Minibinder design against acyl-CoA-binding protein 2

The target was acyl-CoA-binding protein 2 from Saccharomyces.

Target sequence: MVSQLFEEKAKAVNELPTKPSTDELLELYGLYKQATVGDNDKEKPGIFNMKDRYKWEAWEDLKGKSQEDAEKEYIAYVDNLIAKYSS

Starting binder sequence: EMSPMDRMFDRLLGELLAPSREILIVAGIREAAYFEELIRRKGGRLSRRERREMRRFMREAPEFLREYLRRRFGRLFQ

Predicted structure:
Amino acid sequence: MVSQLFEEKAKAVNELPTKPSTDELLELYGLYKQATVGDNDKEKPGIFNMKDRYKWEAWEDLKGKSQEDAEKEYIAYVDNLIAKYSS
Amino acid sequence: EMSPMDRMFDRLLGELLAPSREILIVAGIREAAYFEELIRRKGGRLSRRERREMRRFMREAPEFLREYLRRRFGRLFQ
Repeated sequence: MVSQLFEEKAKAVNELPTKPSTDELLELYGLYKQATVGDNDKEKPGIFNMKDRYKWEAWEDLKGKSQEDAEKEYIAYVDNLIAKYSS
Repeated sequence: EMSPMDRMFDRLLGELLAPSREILIVAGIREAAYFEELIRRKGGRLSRRERREMRRFMREAPEFLREYLRRRFGRLFQ
């Protein structure tokens, strides 16, 4: 179960003045799933479902990372994006 | 059931990662050629997993591409 701070930082992504890049969004997605669910337990999507495959891979790359560490990294990543796009 | 955050990510990433028709065509041709060579090498004796993956590939191919793959790669897409 993730913290209230994590939930607040997750919402902050949607309010950024500049839309994050695909790579930034994939990193955030992977960290979000690792923090909320833990290790990826889903089957790899088929090759034609390319968006779902990228999402799956972003989560799979974090396998083994604790939910606590994923939460901390998610919050830090959002803080970095806020700093990056606020200037 | 997807959380609000899952829906947000799905929306944002889905829009950014939608592949072009050309990308889907290249991917489809490459994968079909892979299965064709696999069938040839193994004399049609594919494993249960290989057959399942092949059937999923055929089932999930976009409609605009499915007829082309069926014609070019024969019985693979019957």

All structures and binding effects described here came from computation, and none was measured.

The first candidate, P62M, changed a binder loop proline that rested against the target's Phe48. With P62M, the binder's predicted hold on the target was essentially unchanged, and the starting design remained the baseline. Met62 found no lasting partner, which suggested that the proline's contact was dispensable, or was offset by shifts elsewhere.

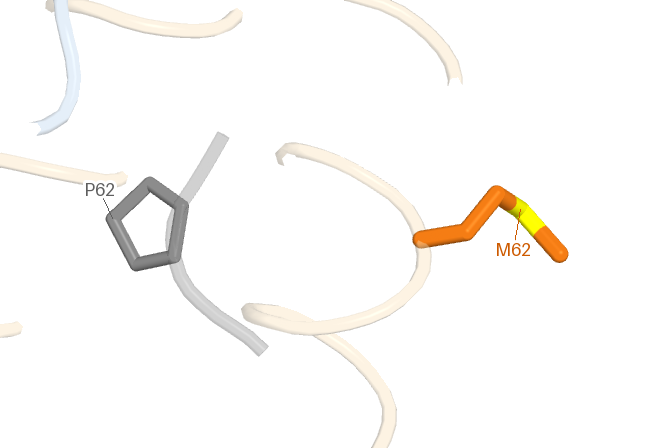
P62M, with the old binder laid onto the new pose and no target residue near enough to draw; close-ups show old side chains gray, new ones orange and target residues blue. Dashes in these pictures mark polar contacts in a single prediction; some don't hold up in repeat predictions, and the text doesn't count them.

In F9R+E15Q+L24E, the binder's Phe9 had touched the target's Leu28, Tyr29 and Tyr32, Glu15 had paired with target Lys19, and Leu24 had met target Phe48. Of the two designs, the baseline was predicted to be the better binder by far. The variant could not be placed reliably on the target. Putting charges at hydrophobic contacts while removing a salt bridge was a plausible cause.

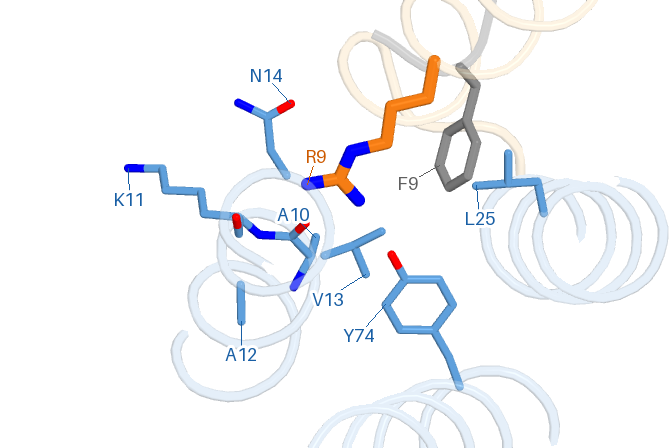
F9R, laid onto the earlier design's pose, with target Ala10, Val13, Asn14, Leu25 and Tyr74.

M5E replaced a first-helix methionine that lay against the target's Ala10 and Tyr32. Checked in silico, it looked like a wash and was not kept. Glu5 retained both contacts and hydrogen-bonded to that tyrosine, perhaps making up for its lower hydrophobicity.

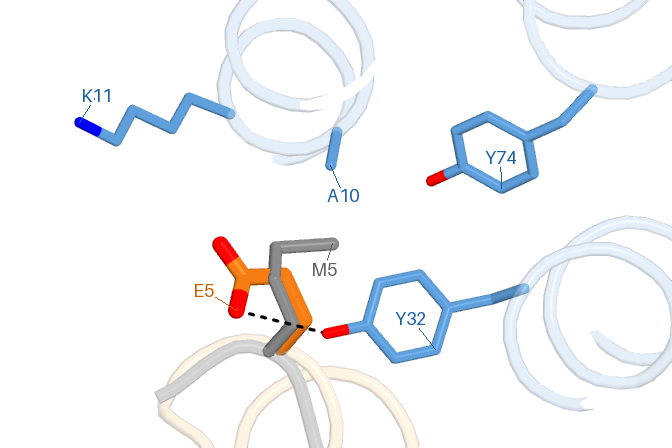
M5E with target Ala10, Lys11, Tyr32 and Tyr74.

I23Y+G28L altered the binder's second helix, where Ile23 sat against target Met50 and Gly28 grazed target Phe48. The pair left the modelled hold looser than the baseline's. Tyr23 kept the methionine contact and reached the target's Tyr54 and Ile47 backbone, while Leu28 made no stable contact. Binder Glu60 lost its hydrogen bond to target Asn49, but P62M had lost that too without harm, so the contacts gave no clear explanation.

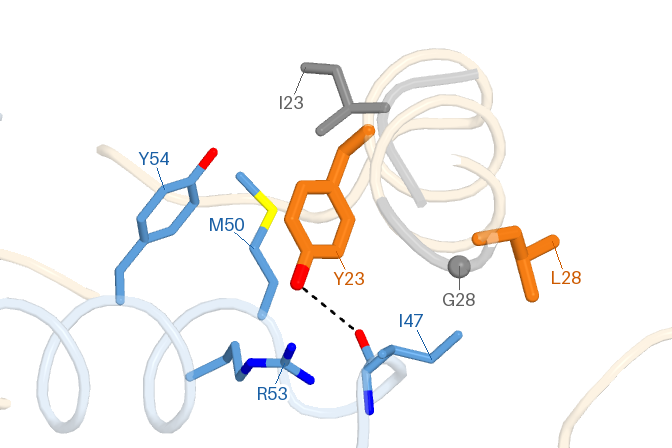
I23Y+G28L, with the old binder laid onto the new pose, near target Ile47, Met50, Arg53 and Tyr54.

Next came D6E+I23T+L65E. The binder's Asp6 had formed a salt bridge with target Lys33, Ile23 had touched target Met50, and the loop residue Leu65 had leaned on target Phe48. The bottom line was improved predicted binding, and this became the baseline. Glu6 and Thr23 kept their predecessors' partners, Glu65 only brushed the phenylalanine, and binder Met5 gained contact with target Lys11. Glutamate's longer reach may have suited the salt bridge, but this candidate did not separate the changes.

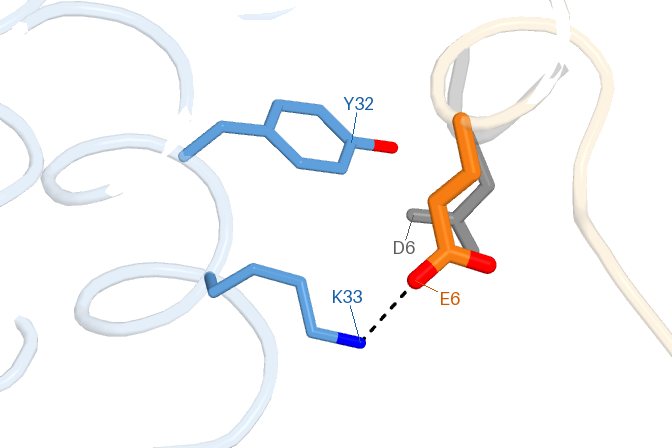
D6E with target Tyr32 and Lys33.

L12F+F57W enlarged the binder's Leu12, which touched target Lys19 and Leu25, and its third-helix Phe57, which touched target Ile47 and Phe48. The variant was expected to be less able to bind and was dropped. Phe12 added contact with target Asn14 and a backbone hydrogen bond to target Lys19, while Trp57 lost the isoleucine. Either larger side chain might have fitted poorly.

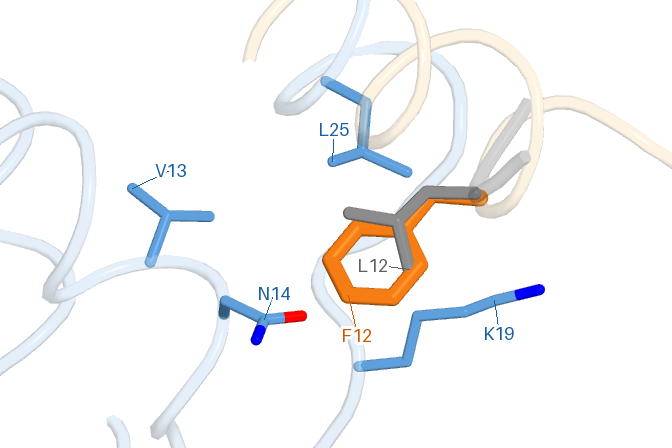
L12F with target Val13, Asn14, Lys19 and Leu25.

L17N changed a first-helix leucine that sat among the target's Thr22, Lys51 and Tyr54. With L17N, the computed hold loosened, so the leucine stayed. Asn17 touched only the lysine, and binder Leu24 came away from target Phe48. A polar amide probably could not replace leucine's nonpolar surface at this spot.

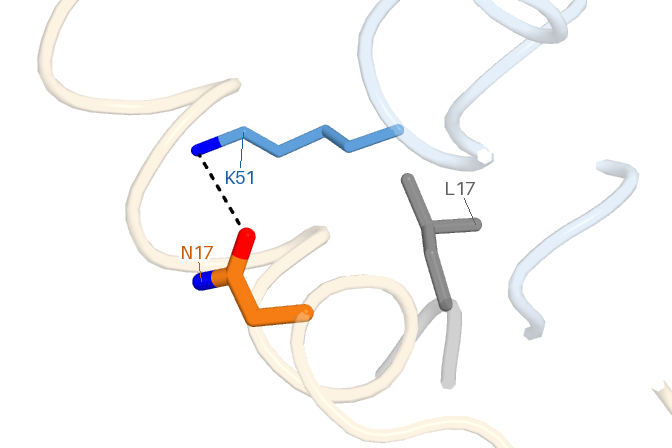
L17N, with the old binder laid onto the new pose, beside target Lys51.

F9L removed the aromatic ring of binder Phe9, which in this baseline contacted the target's Leu28, Tyr29, Tyr32 and Tyr74. Between the baseline and F9L, the better predicted binder was the baseline. Leu9 still met target Leu28 and Tyr29 but lost Tyr32 and Tyr74, apparently giving up aromatic packing without finding a new partner.

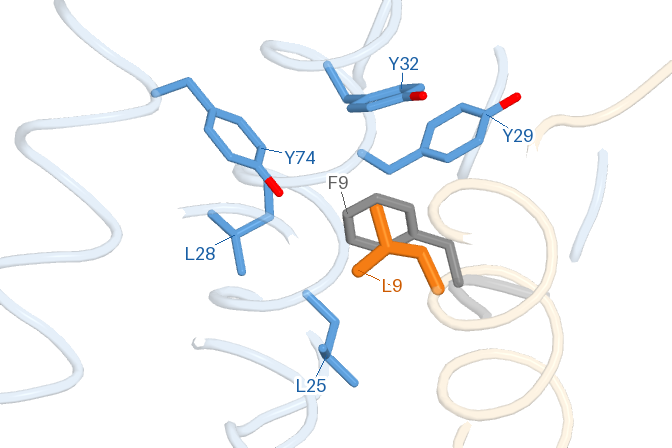
F9L with target Leu25, Leu28, Tyr29, Tyr32 and Tyr74.

In M5N+M8Y+P19M, the binder's Met5 had touched target Ala10, Lys11 and Tyr32, Met8 had touched target Val13 and Asn14, and the loop residue Pro19 had met target Met50. In silico this looked like a major downgrade, and it was set aside. No dependable bound arrangement emerged, so the loss could not be traced to a particular contact or change.

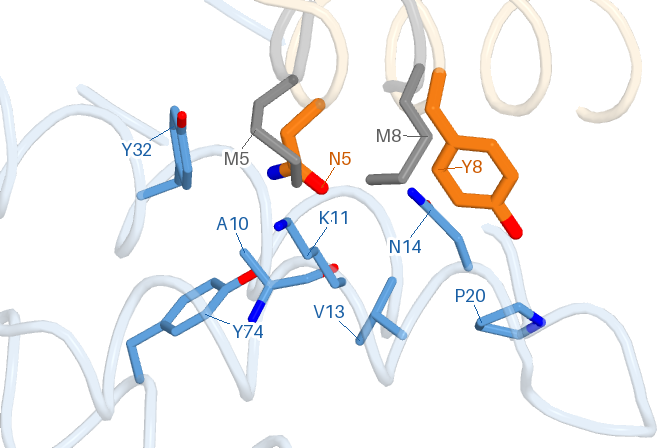
M5N+M8Y with target Ala10, Lys11, Val13, Asn14, Tyr32 and Tyr74.

F9V returned to binder Phe9 and its contacts with target Leu28, Tyr29, Tyr32 and Tyr74. It left the predicted hold tighter and became the baseline. Val9 touched target Leu25 and Tyr29, while the binder's Ser3 and Glu6 settled against target Tyr32 and its Asp10 against target Lys51. Some other first-helix contacts lapsed. Since leucine had fared worse, shrinking the residue was not enough in itself. Valine's short, branched shape may have let the helix seat differently.

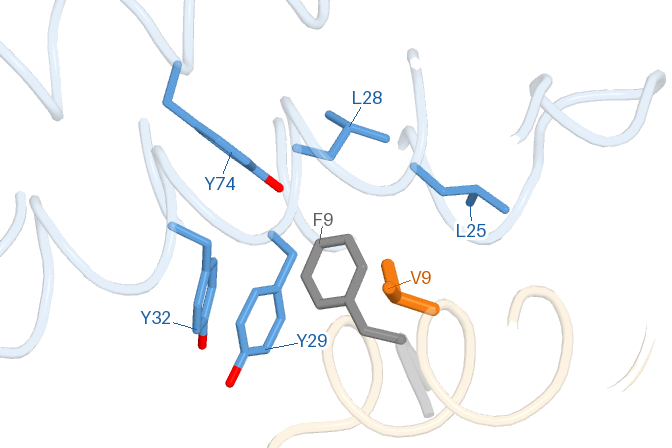
F9V with target Leu25, Leu28, Tyr29, Tyr32 and Tyr74.

M8Q+L12D put polar residues in place of binder Met8, which lay on target Val13 and Asn14, and binder Leu12, which lay on target Lys19 and Leu25. On balance, computed binding was about the same, and the baseline stood. Gln8 kept only the asparagine contact, while Asp12 kept both partners and formed a salt bridge with the lysine. The new charge pair may have offset the loss of hydrophobic surface.

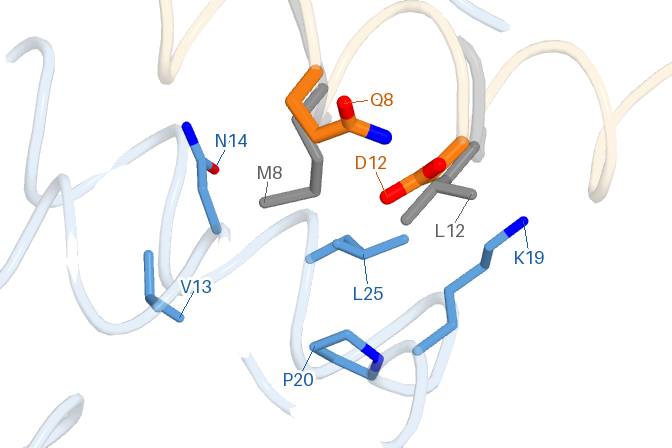
M8Q+L12D with target Val13, Asn14, Lys19, Pro20 and Leu25.

M58L changed a third-helix methionine that had no persistent contact with the target. The variant was predicted to be about as able to bind as the baseline and was not adopted. Leu58 also stayed off the target, consistent with a conservative swap outside the interface.

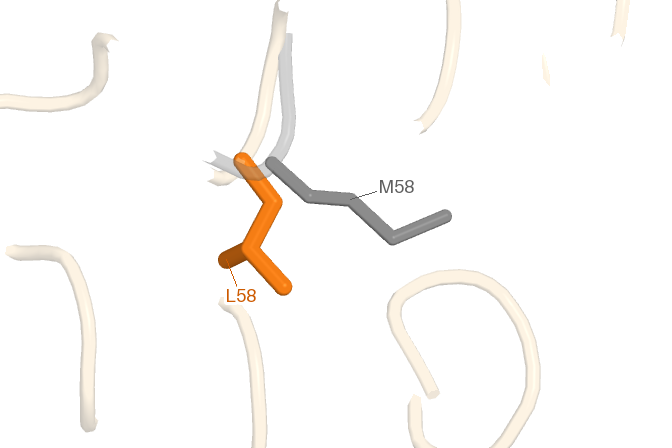
M58L, with no target residue near enough to draw.

In A27F+R52N, the binder's Ala27 had skimmed target Ile47 and Met50, and its Arg52 had formed a salt bridge with target Glu43. With these changes the modelled hold loosened, and neither was kept. Phe27 pressed against target Ile47 and Phe48, but binder Thr23 lost target Met50, and Asn52 had no partner. Crowding by the ring or loss of the charge pair could have been responsible.

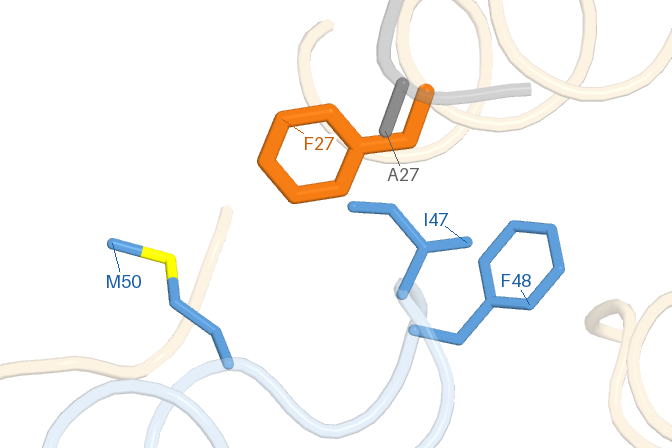
A27F with target Ile47, Phe48 and Met50.

M5E+F35Y changed binder Met5, then against target Ala10 and Tyr32, and the second-helix Phe35, which lay off the interface. Of the two designs, the baseline was computed to bind better. Glu5 traded target Tyr32 for Lys11, and Tyr35 stayed out of contact. The binder's Ser3, Val9 and Asp10 lost target Tyr32, Tyr29 and Lys51, respectively. M5E alone had been neutral earlier, so either the helix had come to depend more on methionine or F35Y contributed.

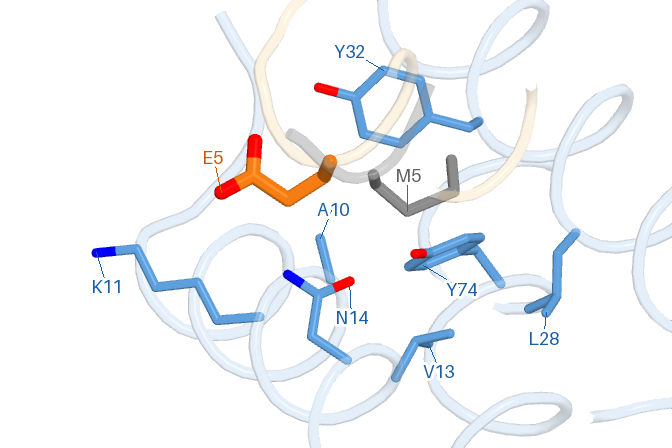
M5E with target Ala10, Lys11, Leu28, Tyr32 and Tyr74.

E6D restored the original aspartate in place of binder Glu6, which lay along target Tyr32 and paired with target Lys33. The in silico check pointed to a downgrade, so glutamate stayed. Asp6 made only glancing contact and lost the salt bridge. With the charge unchanged, this suggested that side-chain length mattered, at least in a binder carrying Val9.

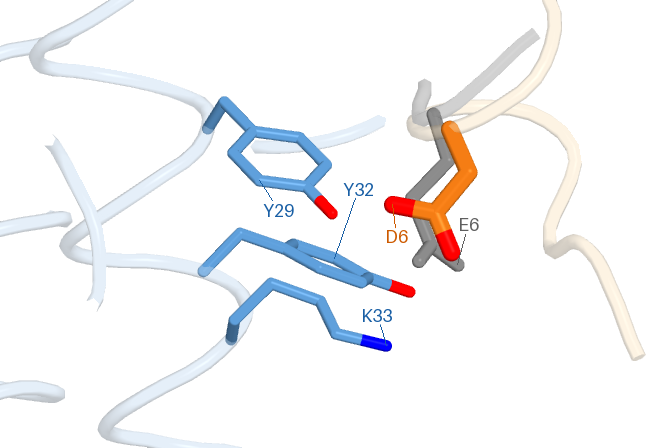
E6D with target Tyr29, Tyr32 and Lys33.

L24M+A61V changed binder Leu24, by then only grazing target Phe48 and Met50, and the loop residue Ala61, which touched the same phenylalanine. The pair left the predicted hold tighter and became the baseline. Met24 and Val61 both lay against target Phe48, and binder Ala27 closed onto target Phe48 and Met50. Fuller hydrophobic enclosure of the ring probably outweighed the loss of the binder's Pro19 and Arg52 contacts, though neither change was tested alone.

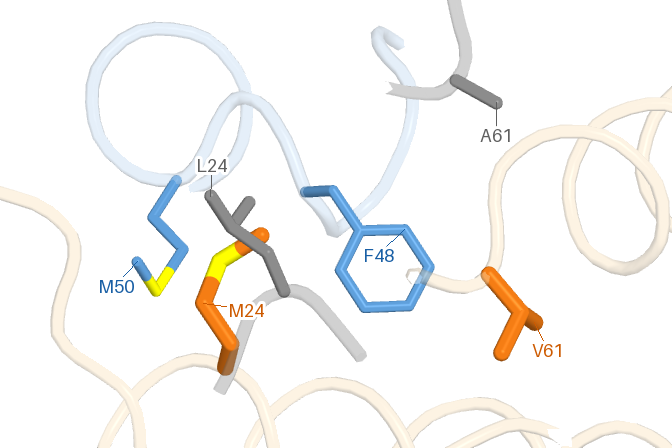
L24M+A61V with target Phe48 and Met50.

M5Q replaced binder Met5, which in this baseline nestled among the target's Ala10, Leu28, Tyr32 and Tyr74. The upshot was far poorer predicted binding, and the change was rejected. Gln5 kept only the alanine contact, and binder Ala27 came off target Phe48 and Met50. Glutamine is close to methionine in size, so polarity was the likely problem. The methionine had been less enclosed when glutamate was tolerated, which could explain the difference.

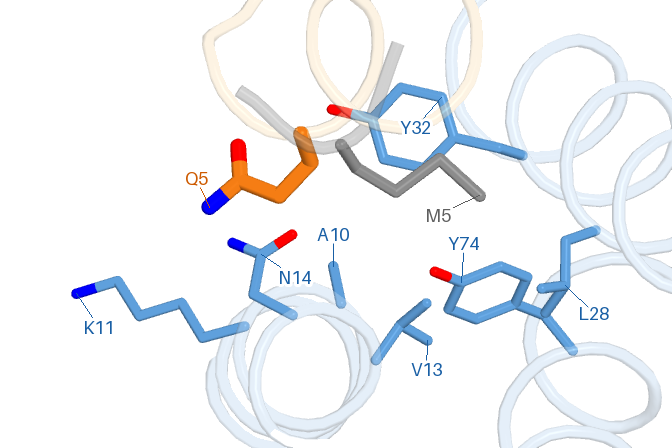
M5Q with target Ala10, Lys11, Leu28, Tyr32 and Tyr74.

E31Y changed a second-helix glutamate that touched target Ile47 and formed a salt bridge with target Arg53. The variant was expected to be far less able to bind and was not kept. Tyr31 contacted target Ile47 and Met50 and hydrogen-bonded to the isoleucine's backbone, but the salt bridge was gone. Binder Thr23 lost target Met50, and binder Met24 and Ala27 lost target Phe48, suggesting that the bulky ring displaced its neighbours.

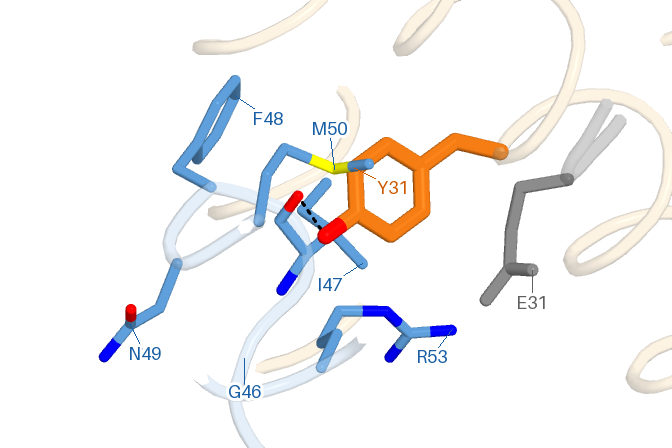
E31Y with target Ile47, Phe48, Met50 and Arg53.

The best design overall carried D6E+F9V+I23T+L24M+A61V+L65E. It was predicted to bind far better than the start, with a confidently modelled interface.

Final binder sequence: EMSPMERMVDRLLGELLAPSRETMIVAGIREAAYFEELIRRKGGRLSRRERREMRRFMREVPEFEREYLRRRFGRLFQ

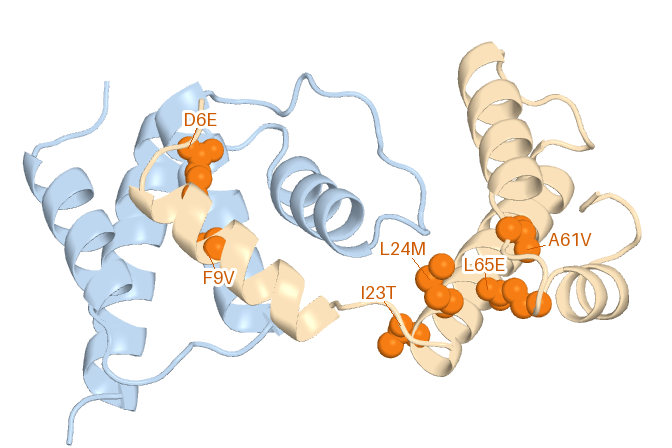
The final complex, with the target pale blue, the binder pale orange and side chains that differ from the start as orange spheres.

On the binder's first helix, the predictions favored methionine at position 5 among the target's Ala10, Leu28, Tyr32 and Tyr74, and a glutamate at 6 long enough to reach target Lys33. They preferred compact valine at 9 against target Leu25 and Tyr29, and leucine at 17 against target Thr22 and Tyr54. Around the target's Ile47, Phe48 and Met50, they favored a close hydrophobic fit, supplied by the binder's Met24, Ala27, Phe57 and Val61, with binder Glu31 paired to target Arg53. Binder positions 8, 12, 58 and 62 tolerated some substitution.

The predictions argued against polar residues at binder position 17 or at an enclosed position 5, against leucine at 9, and against shortening the acid at 6. Every candidate that placed an aromatic ring at binder position 23, 27 or 31 was also predicted to bind less well despite new local contacts, although only the change at 31 was tested alone.